Nanobody recognition of a DUF4440 domain protein

The surface that the binder covers on this DUF4440 domain-containing protein from Xanthomonadales is built from strands, flanking helices and connecting loops. It mixes aromatic and methionine side chains with polar groups.

Target sequence: MTTRAEILELERAFWQAMVDQQPTKAAALLPEKASMVSMYGVHHFSPAEYVAMAEQGTARVTGFSFSDEEVFFPIDDVAILTYKVRQNFEVDGKPQEMICFDSTTWAKRDGKWLAAAHTETPAQQGKPA

Starting nanobody, numbered sequentially rather than by an antibody scheme: QVQLQESGGGLVQTGGSLRLSCKASGRLSSFNLLAWSRQAPGKQREFVASIISPGDSTYYSGSVKGRFTVSRDNAKETVYLQMNDLKPEDSAVYYCAASRNAFGWGASGLVDYWGRGTQVTVSS

A model of the two together, with the target as the first chain:
Amino acid sequence: MTTRAEILELERAFWQAMVDQQPTKAAALLPEKASMVSMYGVHHFSPAEYVAMAEQGTARVTGFSFSDEEVFFPIDDVAILTYKVRQNFEVDGKPQEMICFDSTTWAKRDGKWLAAAHTETPAQQGKPA
Amino acid sequence: QVQLQESGGGLVQTGGSLRLSCKASGRLSSFNLLAWSRQAPGKQREFVASIISPGDSTYYSGSVKGRFTVSRDNAKETVYLQMNDLKPEDSAVYYCAASRNAFGWGASGLVDYWGRGTQVTVSS
Repeated sequence: MTTRAEILELERAFWQAMVDQQPTKAAALLPEKASMVSMYGVHHFSPAEYVAMAEQGTARVTGFSFSDEEVFFPIDDVAILTYKVRQNFEVDGKPQEMICFDSTTWAKRDGKWLAAAHTETPAQQGKPA
Repeated sequence: QVQLQESGGGLVQTGGSLRLSCKASGRLSSFNLLAWSRQAPGKQREFVASIISPGDSTYYSGSVKGRFTVSRDNAKETVYLQMNDLKPEDSAVYYCAASRNAFGWGASGLVDYWGRGTQVTVSS
């Protein structure tokens, strides 16, 4: 039986692999087809495509902190995790910080949990013009 | 380092058409996100259209879908925005954007490079 704490450990392992610059460890948590949803659209990618992107990117996550974590299991083999993340990252060596609301759908296949879909929405005080 | 240069803006009447171009100083094929955004005076920058790689899927904001078409020509290192049936509310500075980290799990919405922008003005 998988618990809330085990799902959170998996999510932290993904983020820690980004911080450690070990994209193959993060990709090991991905299924053959994974999805990322953002304001620009939907990306579908494989673990190999994730590694290629991570190795070519100019942005690097350097730290993260989760809060407001919730996990629920709509069925036994699916976990939906939602959380707020404060993340630190560098673009061309210049430090930046971002606060986002994230979700990850974890799905279990052959006894192994895989991160099938991830969304991230910046948390901001809206200032419409 | 990559530079993006927009061109093709100008004054056009309602119902008219324009094609914007964005020339990249580097290899366009290295980006997994190519996008257009726009900013009207006193408003926040808003998403217009994108090309997502791999697969070259395109996405549009609801306000432009069916009227605008985004495309690229990797041989010319150029991204295009074809704008048809223009309306006064389309008046804005249009910016080209590119990213190599579009599905990185973190830093969502971060754009590596922005162009300087080109003005589009649609008269009544």

All structures and binding outcomes here come from computer prediction, not measurement. At the start, the binder's Leu33, Ala35, Phe47, Ile52 and Val111 gather around the target's Tyr40, while its CDR3 loop reaches across helices and strands. Changes are always to the binder, and each design is compared with the baseline, the best design so far.

The first design changes Asn32 to Lys in CDR1, and Ala102 to Asn and Gly104 to Asn in CDR3. It is predicted to bind worse. Asn102 adds hydrogen bonds to the target's His43, but position 32 trades its own bond there for contact with Met53. Asn104 only grazes the target.

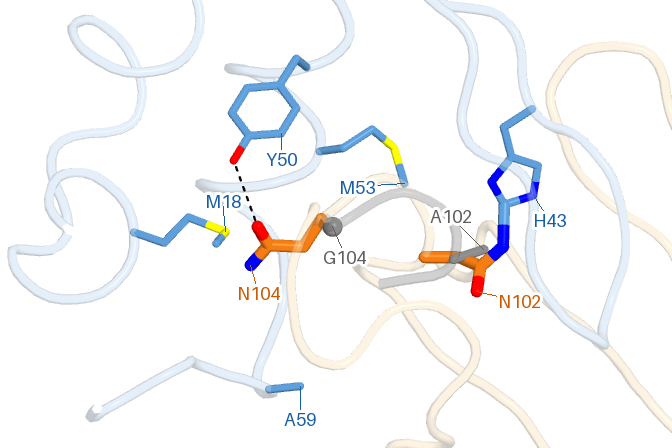
Gly104 to Asn and Ala102 to Asn near the target's Met18, His43 and Tyr50, with old side chains gray, new ones orange and target residues blue. Throughout, dashed lines are the polar contacts of just the one model drawn; the text counts only contacts that most of the models share.

Changing Tyr59 to Asn in CDR2, Phe103 to Leu and Ala107 to Ser gives a design that scores below the baseline. Leu103 loses the phenyl ring's contacts with the target's Met36, His43 and Phe45, and Asn59 no longer packs against Val42. Ser107 keeps the old contacts, so reduced packing is a plausible cause.

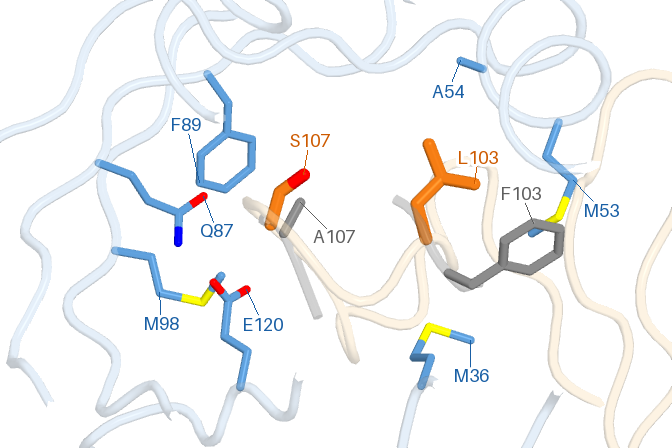
Phe103 to Leu and Ala107 to Ser beside the target's Met36, Met53, Gln87 and Phe89.

With Leu33 to Phe, Gly104 to Leu and Gly106 to Met, predicted binding is worse. The side chains replacing glycine find hydrophobic partners, including the target's Tyr50 and Trp15, and Phe33 stays on Tyr40. However, the binder's Phe103 loses the target's Phe45 and Tyr50, suggesting that the added bulk displaces existing packing.

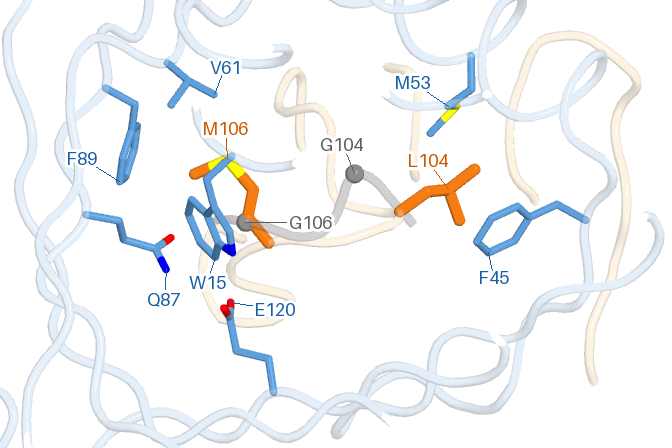
Gly106 to Met and Gly104 to Leu among the target's Trp15, Phe45, Met53 and Phe89.

A design with Leu33 to Pro, Ile52 to Lys and Phe103 to Trp scores far below the baseline. No reliable complex emerges, so the cause is uncertain. All three original residues made hydrophobic contacts, Leu33 and Ile52 with the target's Tyr40.

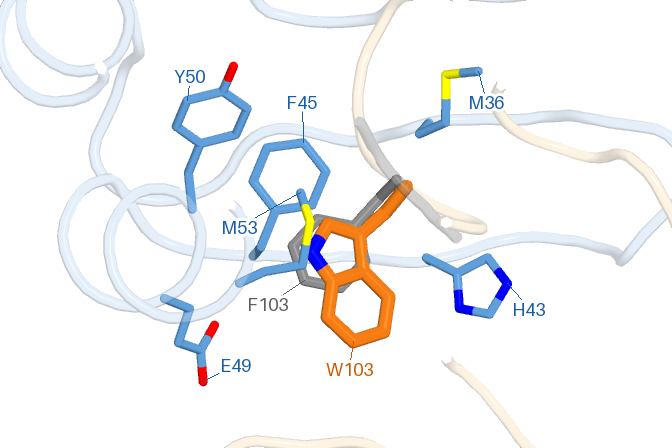
Phe103 to Trp with the target's Met36, His43, Phe45 and Tyr50.

Ile52 to Leu, Gly104 to Asn and Ser108 to Gly together are predicted to bind better, and form the new baseline. Leu52 moves from the target's Tyr40 toward Met53, keeping His43. Asn104 packs against the target's Met18 and Tyr50 and hydrogen-bonds to the latter, while Gly108 gives up serine's bonds to Glu120. Asn104 lacked this bond in the first design, so its fit seems to depend on its neighbors.

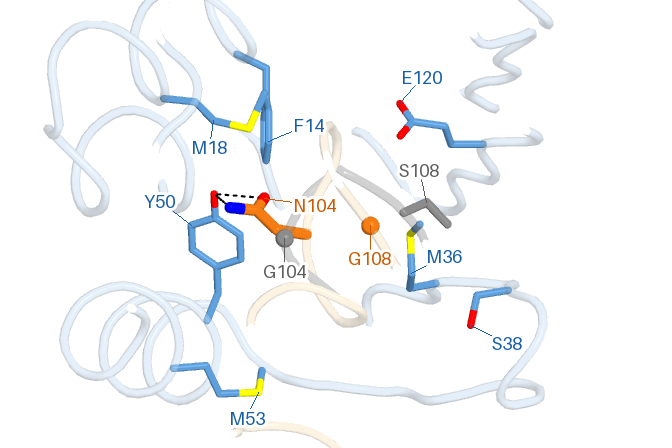
Gly104 to Asn and Ser108 to Gly near the target's Met18, Tyr50 and Glu120.

The next design, with Leu33 to Pro, Ser50 to Arg and Gly106 to Ala, is predicted to bind far worse. Pro33 and Arg50 still touch the target's Tyr40, but the binder's positions 50 and 57 lose their hydrogen bonds to His43. Ala106 exchanges a backbone bond to the target's Glu120 for contact with Trp15 and Met18, perhaps a poor trade.

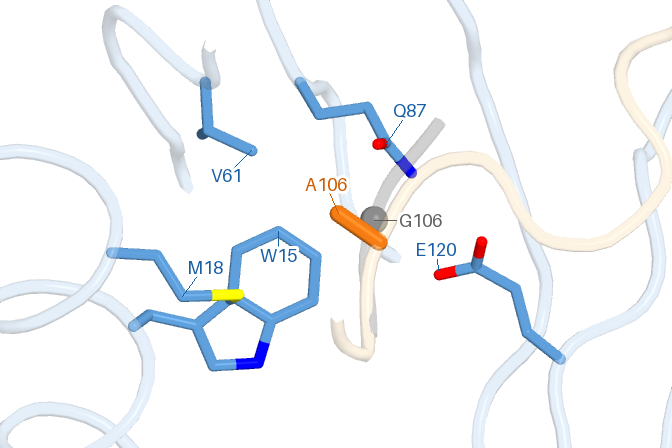
Gly106 to Ala beside the target's Trp15, Met18 and Glu120.

Combining Asn32 to Lys, Ser57 to Arg, Asn104 to Gly and Trp105 to Arg scores below the baseline. Arg105 forms a salt bridge with the target's Glu11 but misses Thr104 and Ala115, which tryptophan reached. The binder shifts, and positions 57 and 104 lose their hydrogen bonds to the target's His43 and Tyr50.

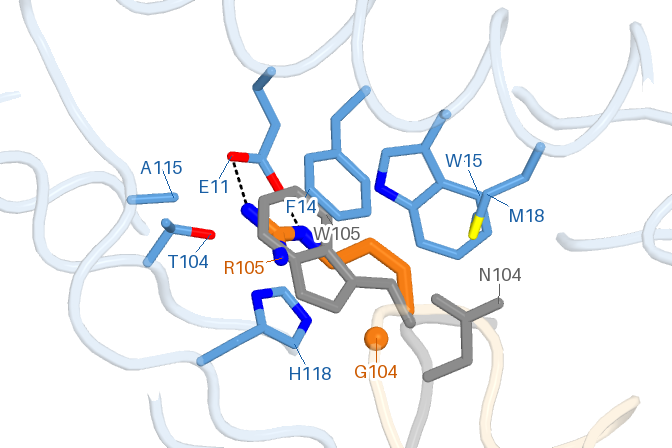
Trp105 to Arg and Asn104 to Gly among the target's Glu11, Phe14, Trp15 and His118.

Predicted binding also falls with Asn32 to Tyr, Gly55 to His and Trp105 to Gln. In a shifted pose, Tyr32 meets the target's His43 and His55 bonds to the His44 backbone. Gln105 abandons the pocket lined by the target's Phe14, Trp15 and Met18, a loss that probably outweighs these gains.

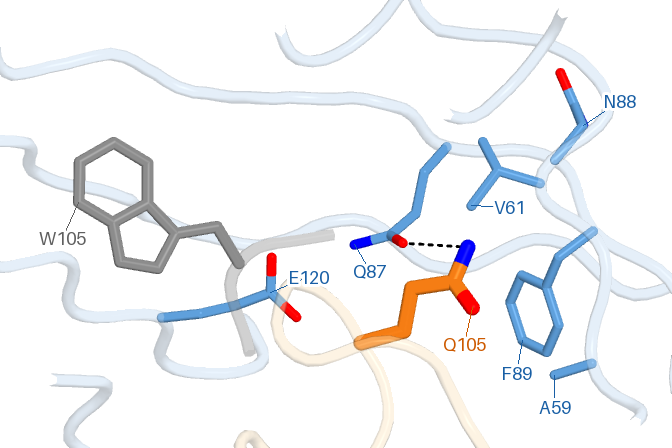
Trp105 to Gln near the target's Gln87, Phe89 and Glu120, with the old binder superimposed on the new pose.

Asn32 to Lys, Ser57 to Lys and Ala107 to Pro put the design far below the baseline. Proline has no amide hydrogen to donate, and position 107 loses its backbone bonds to the target's Gln87 and Glu120. The pose moves, Lys32 drops a bond to the target's Met53, and Lys57 finds no stable partner.

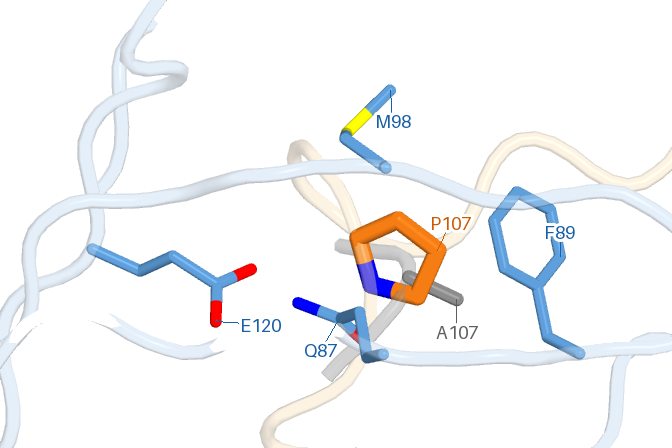
Ala107 to Pro beside the target's Gln87, Phe89 and Glu120.

A design carrying Gly55 to Pro, Ala102 to Arg, Gly109 to Lys and Asp112 to Ser is predicted to bind worse. Arg102 leaves the target's Tyr40 for Ala59, Gln87 and Phe89. Pro55 meets the target's Glu49, Ser112 keeps a bond to Tyr40, and Lys109 contacts little. The binder's Asn104 loses its hold on the target's Tyr50, which may be the cost.

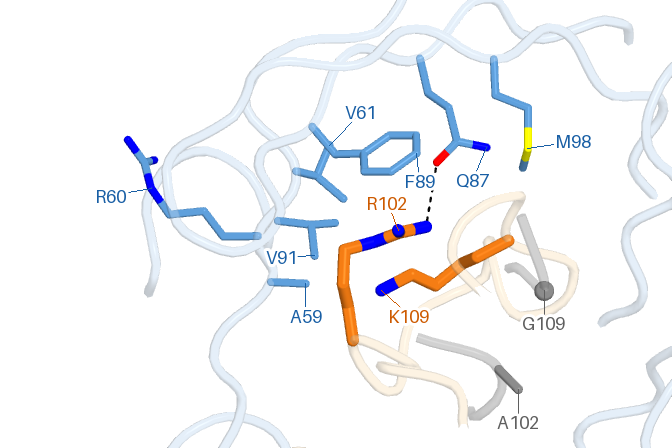
Ala102 to Arg and Gly109 to Lys near the target's Gln87, Phe89 and Met98, with the old binder superimposed on the new pose.

With Asn32 to Lys, Ala102 to Asn, Ala107 to Thr and Gly109 to Asn, the design scores above the baseline and replaces it. The pose shifts, and Lys32 and Asn102 both hydrogen-bond to the target's His43. Asn109, where glycine made little contact, bonds to the backbone of the target's Met39 and Glu120 and packs against Pro122. These gains may offset the backbone bonds lost at position 107.

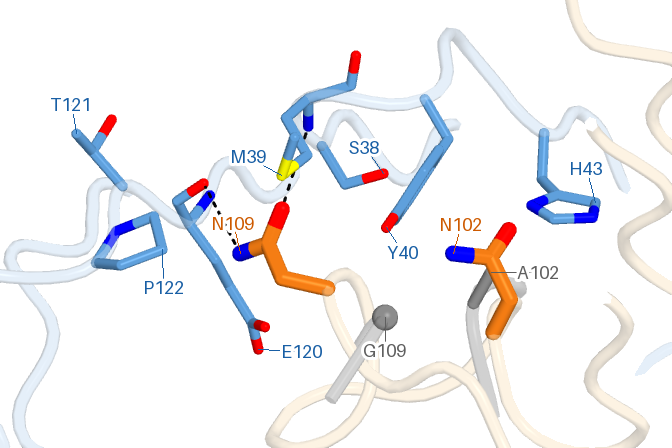
Gly109 to Asn and Ala102 to Asn near the target's Met39, His43, Glu120 and Pro122.

Phe103 to Ile, Gly108 to Glu and Leu110 to Tyr are predicted to make binding far worse. Ile103 and Tyr110 keep most of the earlier packing. Glu108, however, loses glycine's backbone bonds to the target's Ser38 and Glu120 and brings a negative charge close to the latter, where repulsion is likely.

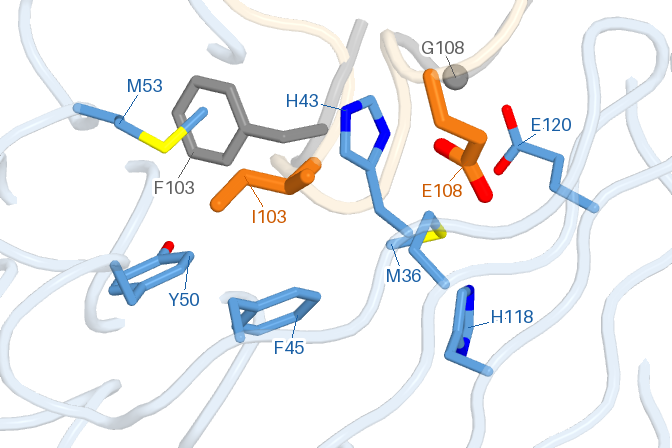
Phe103 to Ile and Gly108 to Glu near the target's Met36, Tyr50 and Glu120.

Changing Leu33 to Arg, Ser50 to Arg and Gly108 to Tyr yields a design far below the baseline. No dependable pose is found. Larger side chains may not fit around the target's Tyr40, or where Gly108 lay against Ser38 and Glu120.

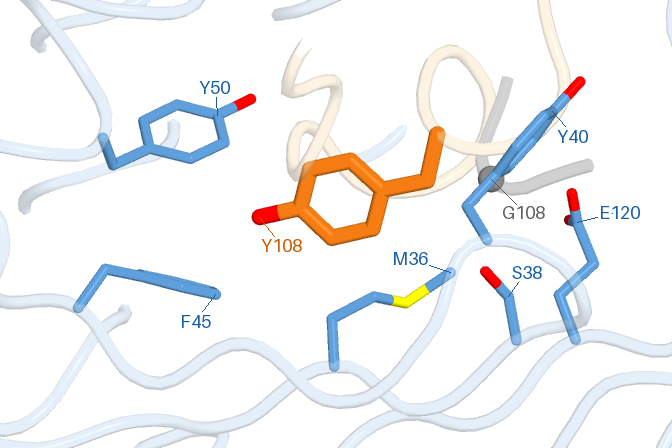
Gly108 to Tyr with the target's Ser38, Tyr40 and Glu120.

Asn102 to Ala, Trp105 to Arg and Thr107 to Gly also score far below the baseline. Ala102 cannot keep the side-chain bond to the target's His43, and Gly107, like threonine, contacts little. Arg105 again pairs with the target's Glu11 but reaches less of the pocket, so charge seems a poor substitute for the broad indole ring.

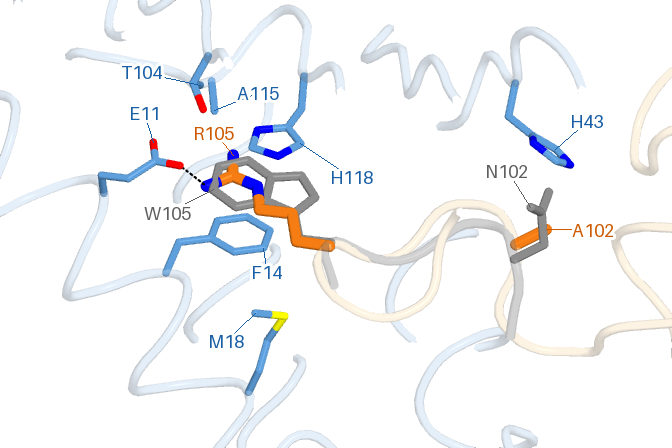
Trp105 to Arg and Asn102 to Ala near the target's Glu11, Phe14, His43 and His118.

The design with Phe31 to Leu, Ser57 to Arg and Leu110 to Val is predicted to bind better and becomes the baseline. Arg57 now rests against the target's His44, a contact it lacked when tried earlier. Val110 keeps the target's Phe89 and swaps Val91 for Met98, while position 31 has no steady contact before or after. No single change can be credited.

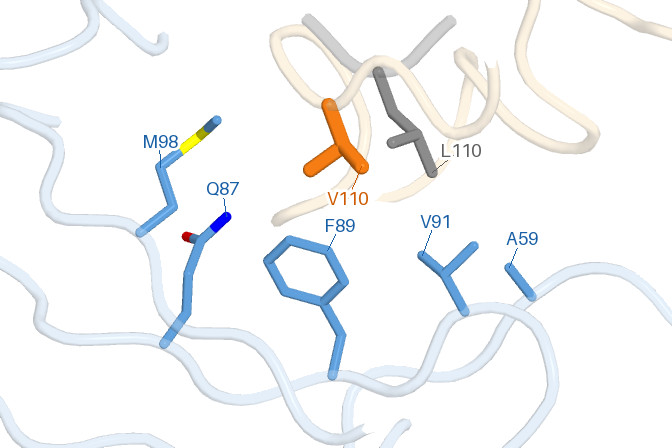
Leu110 to Val beside the target's Phe89, Val91 and Met98.

After Asn102 to Gly, Trp105 to Phe and Asn109 to Gly, predicted binding is far worse. The glycines forfeit hydrogen bonds to the target's His43, Met39 and Glu120. Phe105 retains the target's Phe14 and His118 but loses Trp15, Met18 and the rest of the pocket, suggesting that a smaller aromatic ring is not enough.

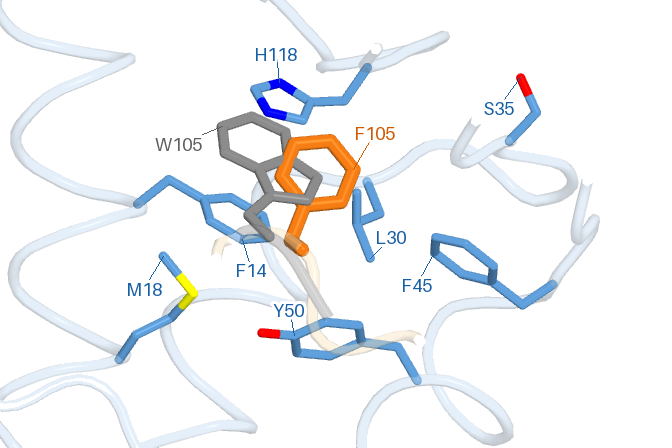
Trp105 to Phe among the target's Phe14, Met18 and His118.

Ser50 to Gly, Phe103 to Leu, Thr107 to Arg and Tyr113 to Val leave the design far below the baseline. Without a credible pose, the cause stays open. The changes remove groups that bonded to the target's Tyr40 backbone and Asp92, along with the ring that lay against His43 and Tyr50.

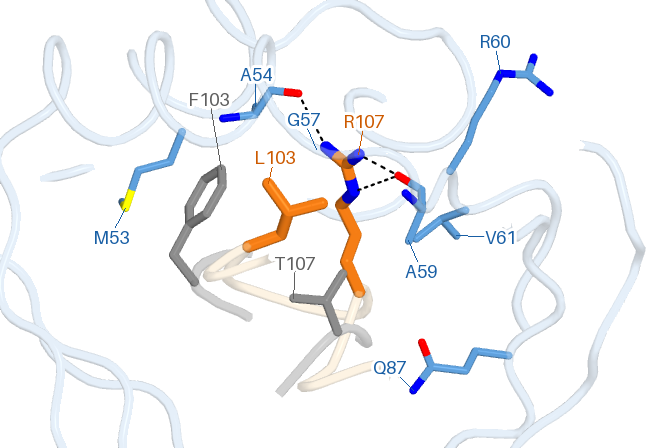
Phe103 to Leu and Thr107 to Arg with the target's Met53, Ala54, Val61 and Gln87.

The best design overall carries Leu31, Lys32, Leu52, Arg57, Asn102, Asn104, Thr107, Gly108, Asn109 and Val110. It is predicted to bind far better than the starting nanobody, with a confidently modelled interface.

Its sequence: QVQLQESGGGLVQTGGSLRLSCKASGRLSSLKLLAWSRQAPGKQREFVASILSPGDRTYYSGSVKGRFTVSRDNAKETVYLQMNDLKPEDSAVYYCAASRNNFNWGTGNVVDYWGRGTQVTVSS

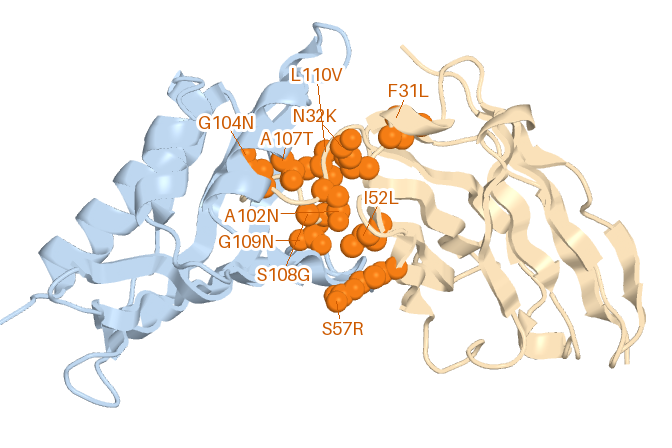
The whole complex, with the target pale blue, the binder pale orange and side chains that differ from the start as orange spheres.

The predictions favor a binder with two aromatic anchors: Trp105 in the pocket formed by the target's Phe14, Trp15, Met18 and His118, and Phe103 against its His43, Tyr50 and Met53. Every design replacing either scores lower, though always alongside other changes. The target's Tyr40 suits a hydrophobic surround that includes the binder's Leu33 and Leu52, with a small Ser50 bonding to the Tyr40 backbone.

Around these anchors, the predictions favor neutral hydrogen-bonding side chains, with asparagine at binder positions 102, 104 and 109 meeting the target's His43, Tyr50 and the backbone of Met39 and Glu120. Glycine at 106 and 108 lets the binder's backbone bond to the target's strands, and a compact hydrophobic residue at 110 covers Phe89. They disfavor bulk at 50, 106 or 108, proline at 33 or 107, and negative charge beside the target's Glu120.